# Designing a nanobody against a putative sigma-54 modulation protein

The target is a putative sigma-54 modulation protein from *Vibrio caribbeanicus*.

Target sequence: MKINITGKNIEVTSAIRTHIESKFKKLEKWQADIISCQTSFCEEPNKQKKFEAIITVPKGQLFASAVNDDLYIAVNEVEQKLERQLNKLRHKPEARRTDKPELFEETE

Starting nanobody, numbered sequentially along the chain: EVQLVESGGGQVETGGSLRLSCQASGSVSSIKIDAWFRQRPGKEREFVATIFISIGSTTYGSSVKGRFTISRDNAKSTVYLQMNSLKPEDTAVYYCYAGFEYDGSWGQGTQVTVSS

Predicted starting complex, target first:
Amino acid sequence: MKINITGKNIEVTSAIRTHIESKFKKLEKWQADIISCQTSFCEEPNKQKKFEAIITVPKGQLFASAVNDDLYIAVNEVEQKLERQLNKLRHKPEARRTDKPELFEETE
Amino acid sequence: EVQLVESGGGQVETGGSLRLSCQASGSVSSIKIDAWFRQRPGKEREFVATIFISIGSTTYGSSVKGRFTISRDNAKSTVYLQMNSLKPEDTAVYYCYAGFEYDGSWGQGTQVTVSS
């Protein structure tokens, strides 16, 4: 999966690139649905790091963001958010209530 | 709910330029991404360009990179697509898309026709 990585006011070092690529490897099981993946990061005031990502799929785009003192933690959070969204995309039959509303396996 | 209205489509000669506009209304503060897609005759809808609203970062489809530019006027909640060096293969219906988490809204589309 090709990942576009842009730094706004932070240099894209090989360490940052390797971390993003390593964490986003989990998304490769949805690779057949992904048209593109773009990420960007910047340093905000108070030395906070912001990381954002867009995944383009045939039906539109998925977005996630996170802010943390540690950019590597922000990347992890964004990957987890995208994974949940991609998982919901595949497990969303018709959004009709007919079958399994969701959630907790509780038998009546 | 967000409603999107495209404008600026039309007919133009090869090598010409057009600028498309897409104005959003409704719950516009929820929009995180603006994008353009297009559907060429007999083809599936394909990605053209996108913009991260928060930082202005952009991405383009390979067939339009270097010729098309996406931009946004945040005060007007309006996104633009500047199309330069147009080719007959750019003939398509162009759709505006506004993305939120898990969902998005589509415009009705505007026709662009590039003549030889």
């Amino acid at each position: 999966m090709k990942i576009n990585i842009t730094g706004k006011n932070i240099e894209v070092t090989s360490a940052i690139r390797t971390h993003i690529e390593s964490k986003f490897k989990k998304l490769e099981k949805w690779q057949a649905d992904i048209i593109s993946c773009q990420t960007s990061f910047c340093e905000e005031p108070n030395k906070q790091k912001k990381f954002e990502a867009i995944i383009t799929v045939p039906k539109g785009q998925l977005f996630a963001s996170a802010v943390n003192d540690d950019l590597y933690i922000a990347v992890n959070e964004v990957e987890q958010k995208l994974e949940r969204q991609l998982n919901k995309l595949r497990h969303k039959p018709e959004a009709r209530r007919t079958d399994k509303p969701e959630l907790f396996e509780e038998t009546e | 709910e967000v409603q999107l209205v495209e404008s600026g489509g039309g007919q133009v000669e090869t090598g010409g330029s057009l600028r498309l506009s897409c104005q959003a209304s409704g719950s516009v503060s929820s929009i995180k991404i603006d994008a353009w897609f297009r559907q060429r005759p007999g083809k599936e809808r394909e990605f053209v360009a996108t913009i991260f609203i928060s930082i202005g970062s952009t991405t383009y489809g390979s067939s339009v990179k270097g010729r098309f530019t996406i931009s946004r006027d945040n005060a007007k909640s309006t996104v633009y697509l500047q199309m330069n060096s147009l080719k007959p293969e750019d003939t398509a219906v162009y759709y505006c898309y506004a993305g939120f988490e898990y969902d998005g809204s589509w415009g009705q589309g505007t026709q662009v026709t590039v003549s030889s």

Every structure and every effect on binding described here comes from computer prediction rather than measurement.

## Round 1: Phe52Trp and Ser57Thr

What happens when two CDR2 side chains grow? The design ranks about the same, so the starting nanobody remains the incumbent, the best design so far. In a shifted pose, Trp52 trades contacts with target Ala53 and Phe63 for Thr39 and Ser40. Thr57 only grazes target Gln38, to which serine made a hydrogen bond. Gains and losses may cancel.

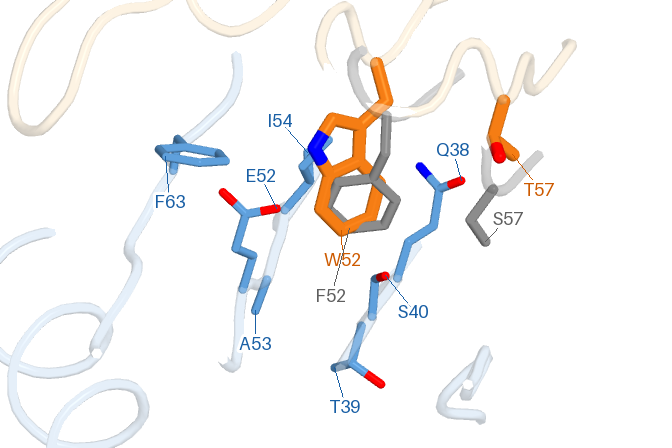
Phe52Trp and Ser57Thr near target Gln38, Glu52, Ile54 and Phe63, with old side chains gray, new ones orange and target residues blue. Each close-up shows one of several predicted models, with close polar atoms joined by dashes; the text goes by what most predictions agree on, which may be fewer bonds.

## Round 2: Ile33Ser

How does a small polar residue fare in CDR1? Predicted affinity rises sharply, and Ser33 is carried forward. Isoleucine packed against target Ile54, Gln61 and Phe63, whereas serine hydrogen-bonds to Gln61. The pose shifts, bringing binder Phe47 onto target Ile35, binder Tyr97 onto Gln61 and binder Glu101 onto Phe63. Removing bulk probably lets the wider surface settle into place.

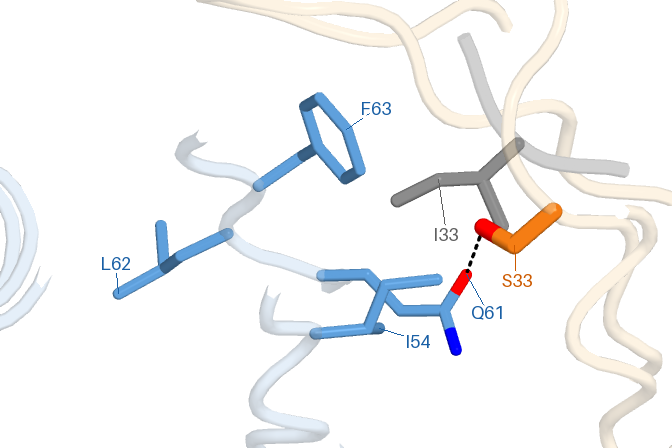
Ile33Ser beside target Ile54, Gln61, Leu62 and Phe63.

## Round 3: Ser33Ala

Can alanine stand in for that serine? It is predicted to bind worse, and Ser33 stays. Ala33 touches target Ile54 but cannot hydrogen-bond to Gln61. As the pose shifts, CDR2 finds new partners, but binder Phe47 leaves target Ile35 and Thr56, and binder Ser54 loses its bond to target Glu52. The hydroxyl at 33 seems to matter as well as the small size.

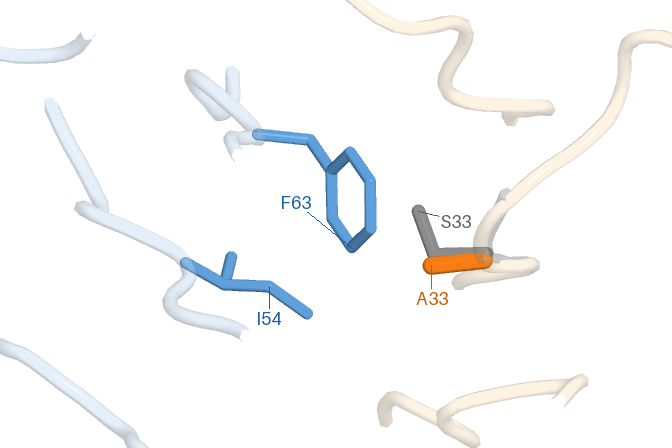
Ser33Ala near target Ile54 and Phe63, with the old binder laid onto the new pose.

## Round 4: Phe52Leu and Thr58Arg

What do leucine and arginine do in CDR2? The pair ranks worse and is dropped. Leu52 keeps target Ile54 and picks up Phe63, but no longer reaches Gln38 or Thr39. Thr58 only brushed target Gln38, and Arg58 has no stable partner. The lost strand packing is a plausible cause, though this round cannot separate the mutations.

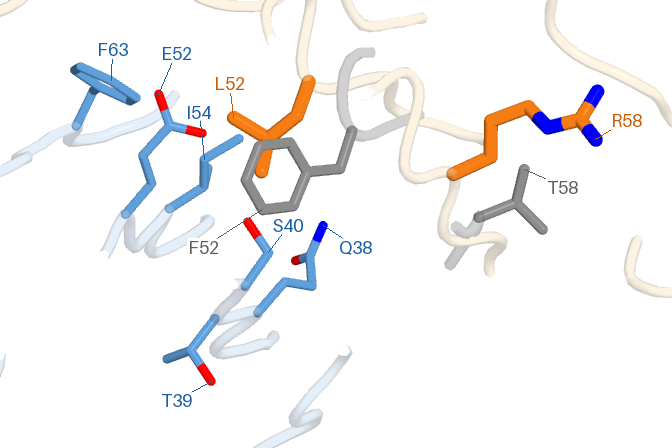
Phe52Leu and Thr58Arg near target Gln38, Thr39, Ile54 and Phe63.

## Round 5: Ser33Lys and Thr58Tyr

How do larger polar residues fare in CDR1 and CDR2? The result is a large predicted loss, and the incumbent stands. Lys33 still hydrogen-bonds to target Gln61 and packs against Ile54, Gln61 and Phe63, as isoleucine did. Tyr58 makes no lasting contact. The pose moves, breaking contacts with target Thr6, Ile35 and Glu52 while forming others. Renewed bulk at 33 may be responsible, but Tyr58 could contribute.

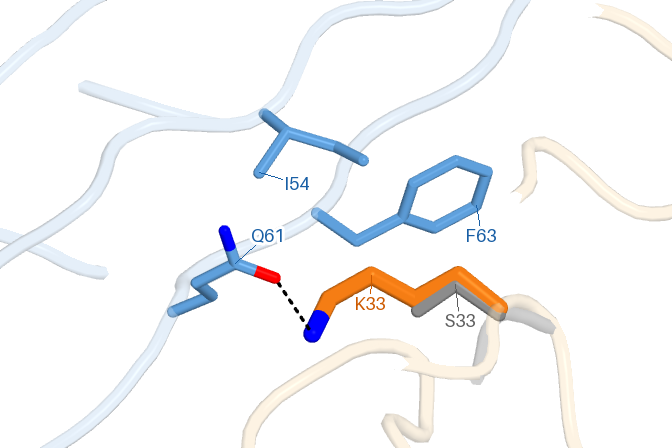
Ser33Lys near target Ile54, Gln61 and Phe63, with the old binder laid onto the new pose.

## Round 6: Phe52Tyr and Thr58Ser

What comes of two conservative CDR2 swaps? Predicted affinity falls steeply, so neither is kept. Tyr52 hydrogen-bonds to the backbone of target Gln38 and still packs on Gln38 and Ile54, but loses Thr39 as the pose shifts. Ser58 has no steady partner. These modest changes do not explain so large a drop, but they show that a new hydrogen bond guarantees nothing.

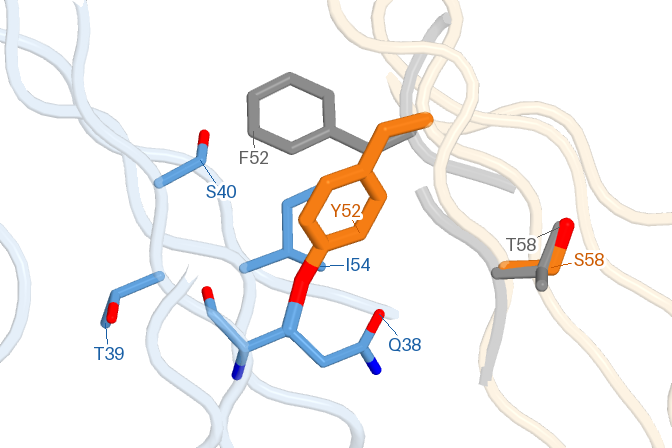
Phe52Tyr and Thr58Ser near target Gln38, Thr39 and Ile54, with the old binder laid onto the new pose.

## Round 7: Thr59Ile

Does a more hydrophobic residue at CDR2 position 59 make a difference? The ranking is essentially unchanged, and Thr59 stays. Isoleucine keeps the packing against target Ser36 and adds Gln38. Both partners are polar, so extra hydrocarbon may earn little here.

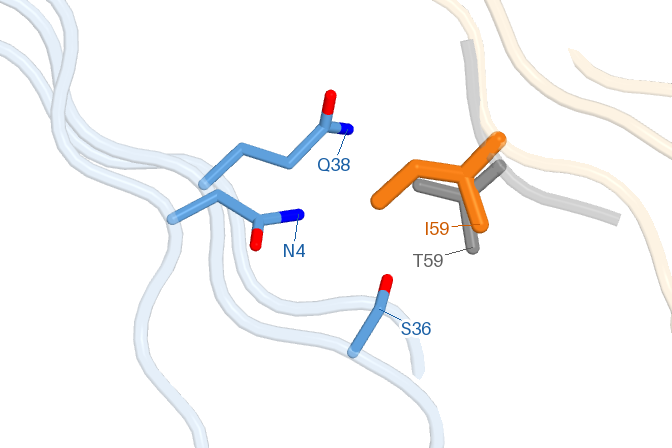
Thr59Ile beside target Asn4, Ser36 and Gln38.

## Round 8: Ile55Ala

What follows from trimming this CDR2 side chain? The design is predicted to bind better and becomes the incumbent. Ala55 keeps target Thr6 and gives up Ser40, which now hydrogen-bonds to binder Ser54. Binder Phe52 gains target Ala53, and binder Ser33 gains target Ile54. The smaller residue probably lets its neighbours lie closer to the target's strands.

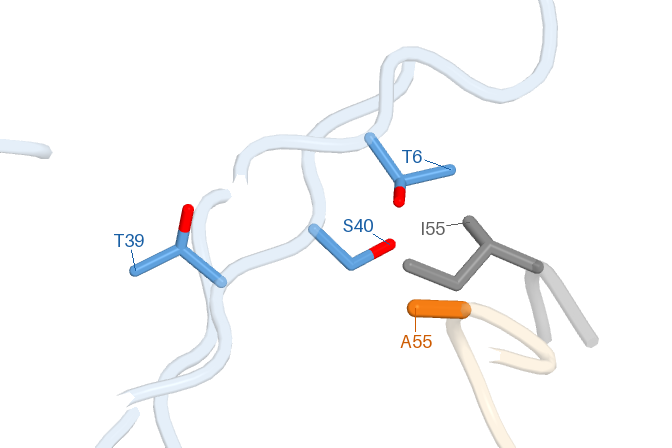
Ile55Ala beside target Thr6, Thr39 and Ser40.

## Round 9: Lys32Leu

Can leucine replace this CDR1 lysine? It ranks far worse, and Lys32 stays. Both residues pack against target Phe63, but with leucine, binder Ser33 loses target Ile54 and binder Phe52 loses Ala53. Lysine's length or its charge may be what is missed.

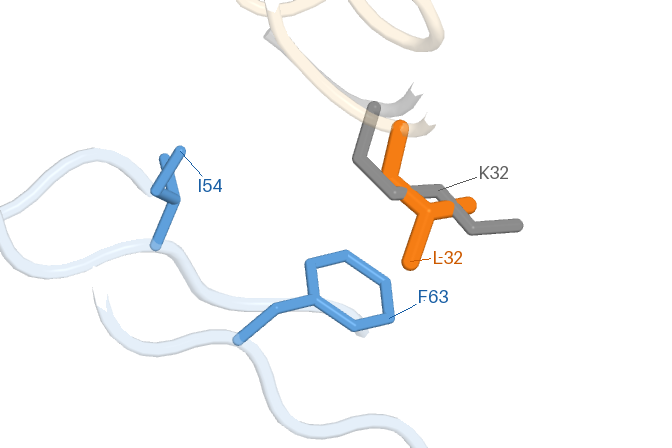
Lys32Leu near target Ile54 and Phe63.

## Round 10: Lys32Met

What about methionine, which is unbranched like lysine? This too brings a large predicted loss and is discarded. Met32 still packs on target Phe63, while binder Phe52 loses Ala53 and binder Ser54 loses its bond to Ser40. With two neutral replacements faring poorly, lysine's positive charge may matter, although no contact shows why.

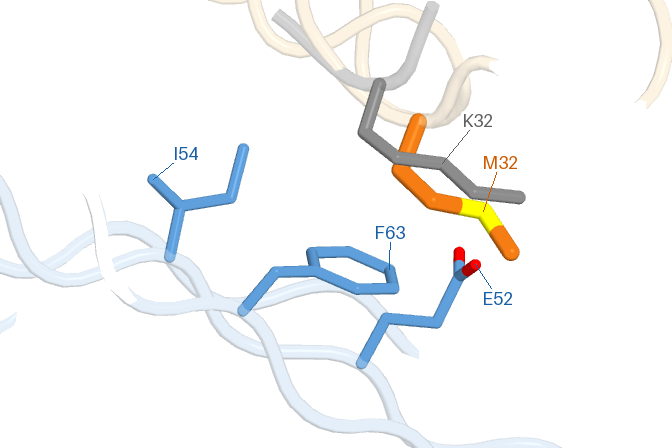
Lys32Met near target Glu52, Ile54 and Phe63.

## Round 11: Phe52Leu

How does leucine do at 52 on its own? Predicted affinity falls a long way, and the incumbent is retained. Phenylalanine spanned target Gln38, Thr39, Ser40, Glu52, Ala53, Ile54 and Phe63; leucine touches only Ile54. Binder Ser33 also loses target Ile54, and binder Ser54 its bond to Ser40. A short, branched side chain apparently cannot cover this broad patch.

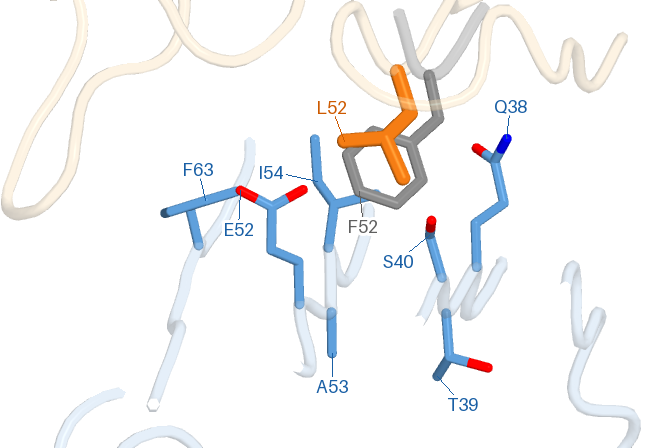
Phe52Leu against target Gln38, Thr39, Ser40, Glu52, Ala53, Ile54 and Phe63.

## Round 12: Phe52Met and Gly99Leu

What happens with methionine in CDR2 and leucine in CDR3? Together they give a predicted gain, and both are carried forward. Met52 reaches target Gln38, Thr39, Ser40, Glu52 and Ile54, keeping most of phenylalanine's footprint. Gly99 hardly met target Gln61, whereas Leu99 packs against Ile54, Gln61, Leu62 and Phe63. Binder Ser33 loses target Ile54, and binder Ser54 its bond to Ser40. Covering this largely hydrophobic patch could explain the gain, but neither mutation is tested alone.

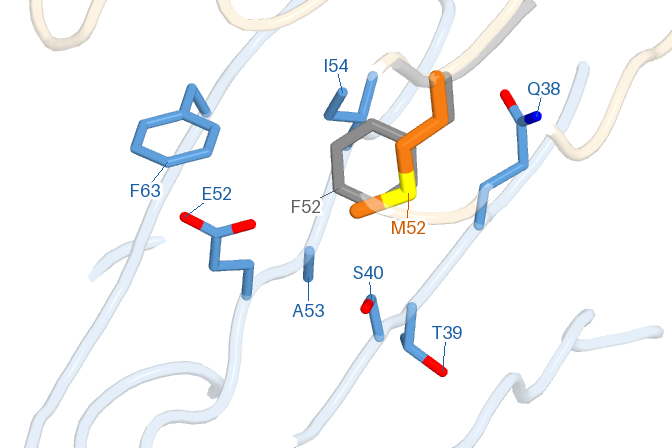
Phe52Met against target Gln38, Thr39, Ser40, Glu52, Ile54 and Phe63.

## Round 13: Ser54Gly and Gly104Ser

What if CDR2 loses a serine and CDR3 gains one? Predicted affinity holds about level, and the incumbent stays. Ser54 made a backbone hydrogen bond with target Lys8 and another bond to Glu52; glycine merely grazes Lys8. Ser104 brushes target Leu103, and binder Trp106 gains target Pro101. Either the lost bonds are worth little or the new contacts offset them.

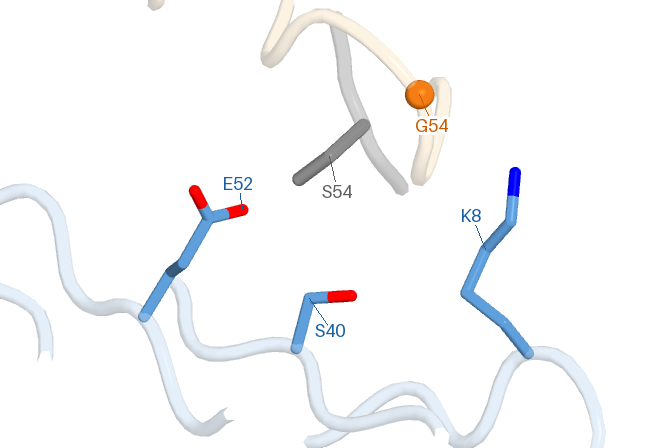
Ser54Gly near target Lys8, Ser40 and Glu52.

## Round 14: Asp103Glu

Does lengthening this CDR3 acid matter? The design ranks about the same and is not adopted. Neither side chain has a stable contact with the target, and the charge is unchanged, which probably explains the indifference.

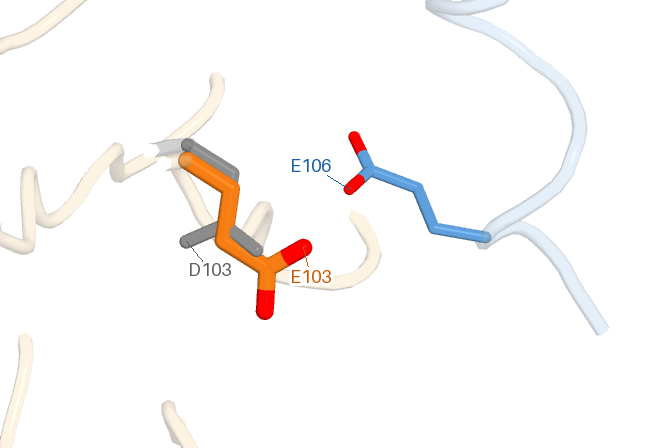
Asp103Glu with target Glu106.

## Round 15: Ser33Leu

How does leucine fare at CDR1 position 33? It is predicted to bind far worse, so Ser33 stays. No reliable pose emerges, leaving the new contacts unknown. Leucine cannot make serine's hydrogen bond to target Gln61, and it probably crowds a site where isoleucine also ranked poorly.

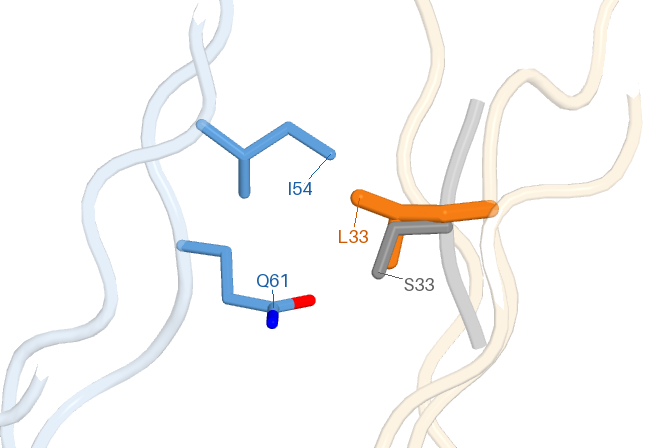
Ser33Leu near target Ile54 and Gln61.

## Round 16: Ser57Asp

What does a negative charge do at this CDR2 position? There is no clear predicted change, and Ser57 is kept. Aspartate preserves both the side-chain and backbone hydrogen bonds with target Gln38 and adds one to Asn4. Binder Thr59 also gains a bond to Gln38. The cost of stripping water from a charged group may cancel these additions.

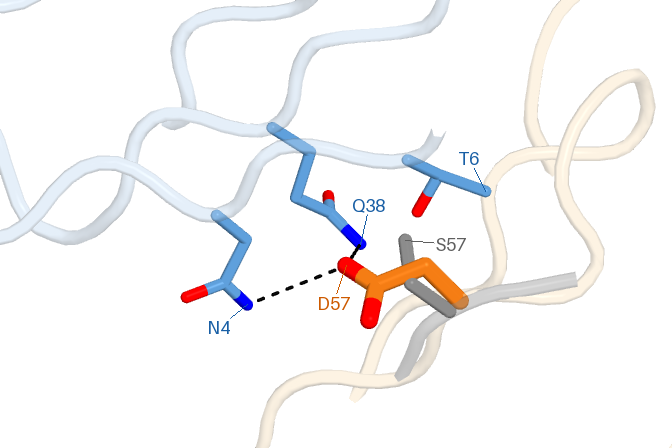
Ser57Asp beside target Asn4, Thr6 and Gln38.

## Round 17: Leu99Glu

Can glutamate take leucine's place in CDR3? Predicted affinity falls sharply, and Leu99 stays. The complex cannot be modelled with confidence. Leucine lay against target Ile54, Gln61, Leu62 and Phe63, and pressing a carboxylate onto this mostly nonpolar surface is likely to be costly.

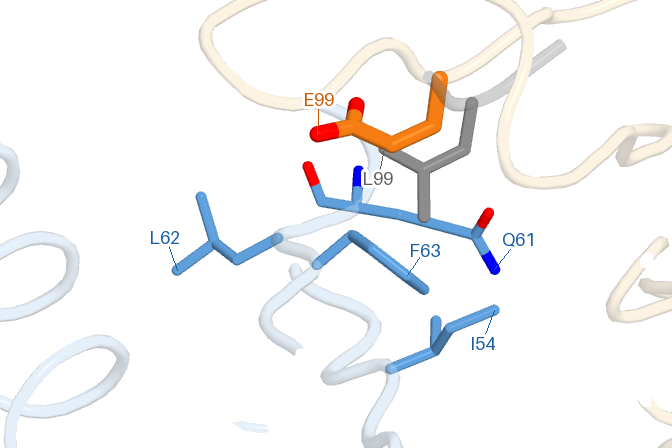
Leu99Glu near target Ile54, Gln61, Leu62 and Phe63.

## Round 18: Ala55Thr and Tyr97Phe

What if CDR2 gains a hydroxyl and CDR3 loses one? The pair ranks worse and is set aside. Thr55 packs on target Thr6 as alanine did. Phe97 keeps target Gly60 and Gln61 but lacks tyrosine's hydrogen bond to the Gln61 backbone. The missing bond, the added bulk at 55 or both could account for the loss.

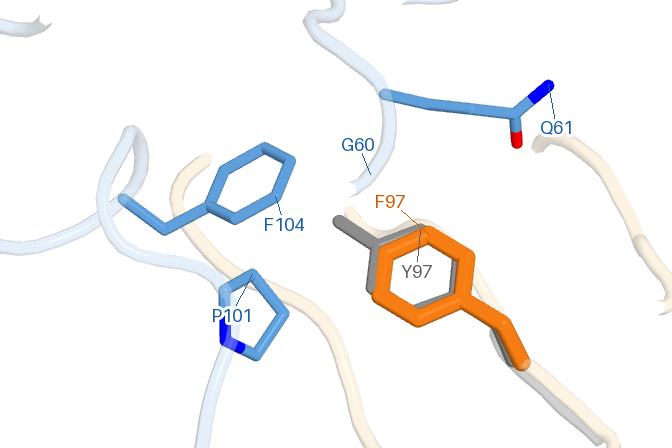
Tyr97Phe near target Gly60, Gln61, Pro101 and Phe104.

## The best design

The incumbent from round 12 is the best overall. It carries Ile33Ser, Phe52Met, Ile55Ala and Gly99Leu, ranks far better than the start and has a confidently predicted interface.

Final sequence: EVQLVESGGGQVETGGSLRLSCQASGSVSSIKSDAWFRQRPGKEREFVATIMISAGSTTYGSSVKGRFTISRDNAKSTVYLQMNSLKPEDTAVYYCYALFEYDGSWGQGTQVTVSS

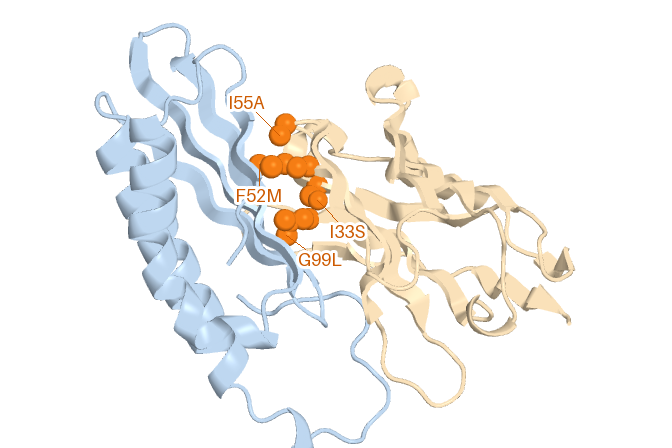
The whole final complex, with the target pale blue, the binder pale orange and side chains that differ from the start as orange spheres.

## What this target wants from a binder

The predictions favor a binder that covers the target's strands and surrounds its Gln61. Binder Ser33 and Thr50 hydrogen-bond to that glutamine, and Tyr97 bonds to its backbone. Position 33 does best when both small and polar. Beside target Ile54, Leu62 and Phe63, the predictions favor a hydrophobic leucine at binder position 99 and retention of lysine at 32. Framework Phe37 and Phe47 add packing against target Gly60, Ile35 and Thr56, though neither is varied.

In CDR2, position 52 appears to need a largely nonpolar side chain that reaches from target Ile54 across to Gln38, Thr39 and Ser40, as phenylalanine and methionine do. Position 55 does best as a small alanine against target Thr6. Binder positions 57, 59 and 103 tolerate the substitutions tried, with no predicted gain from extra contacts at 57 or 59.

The predictions argue against bulk at binder positions 33 and 55, leucine at 52, leucine or methionine at 32, and a negative charge at 99.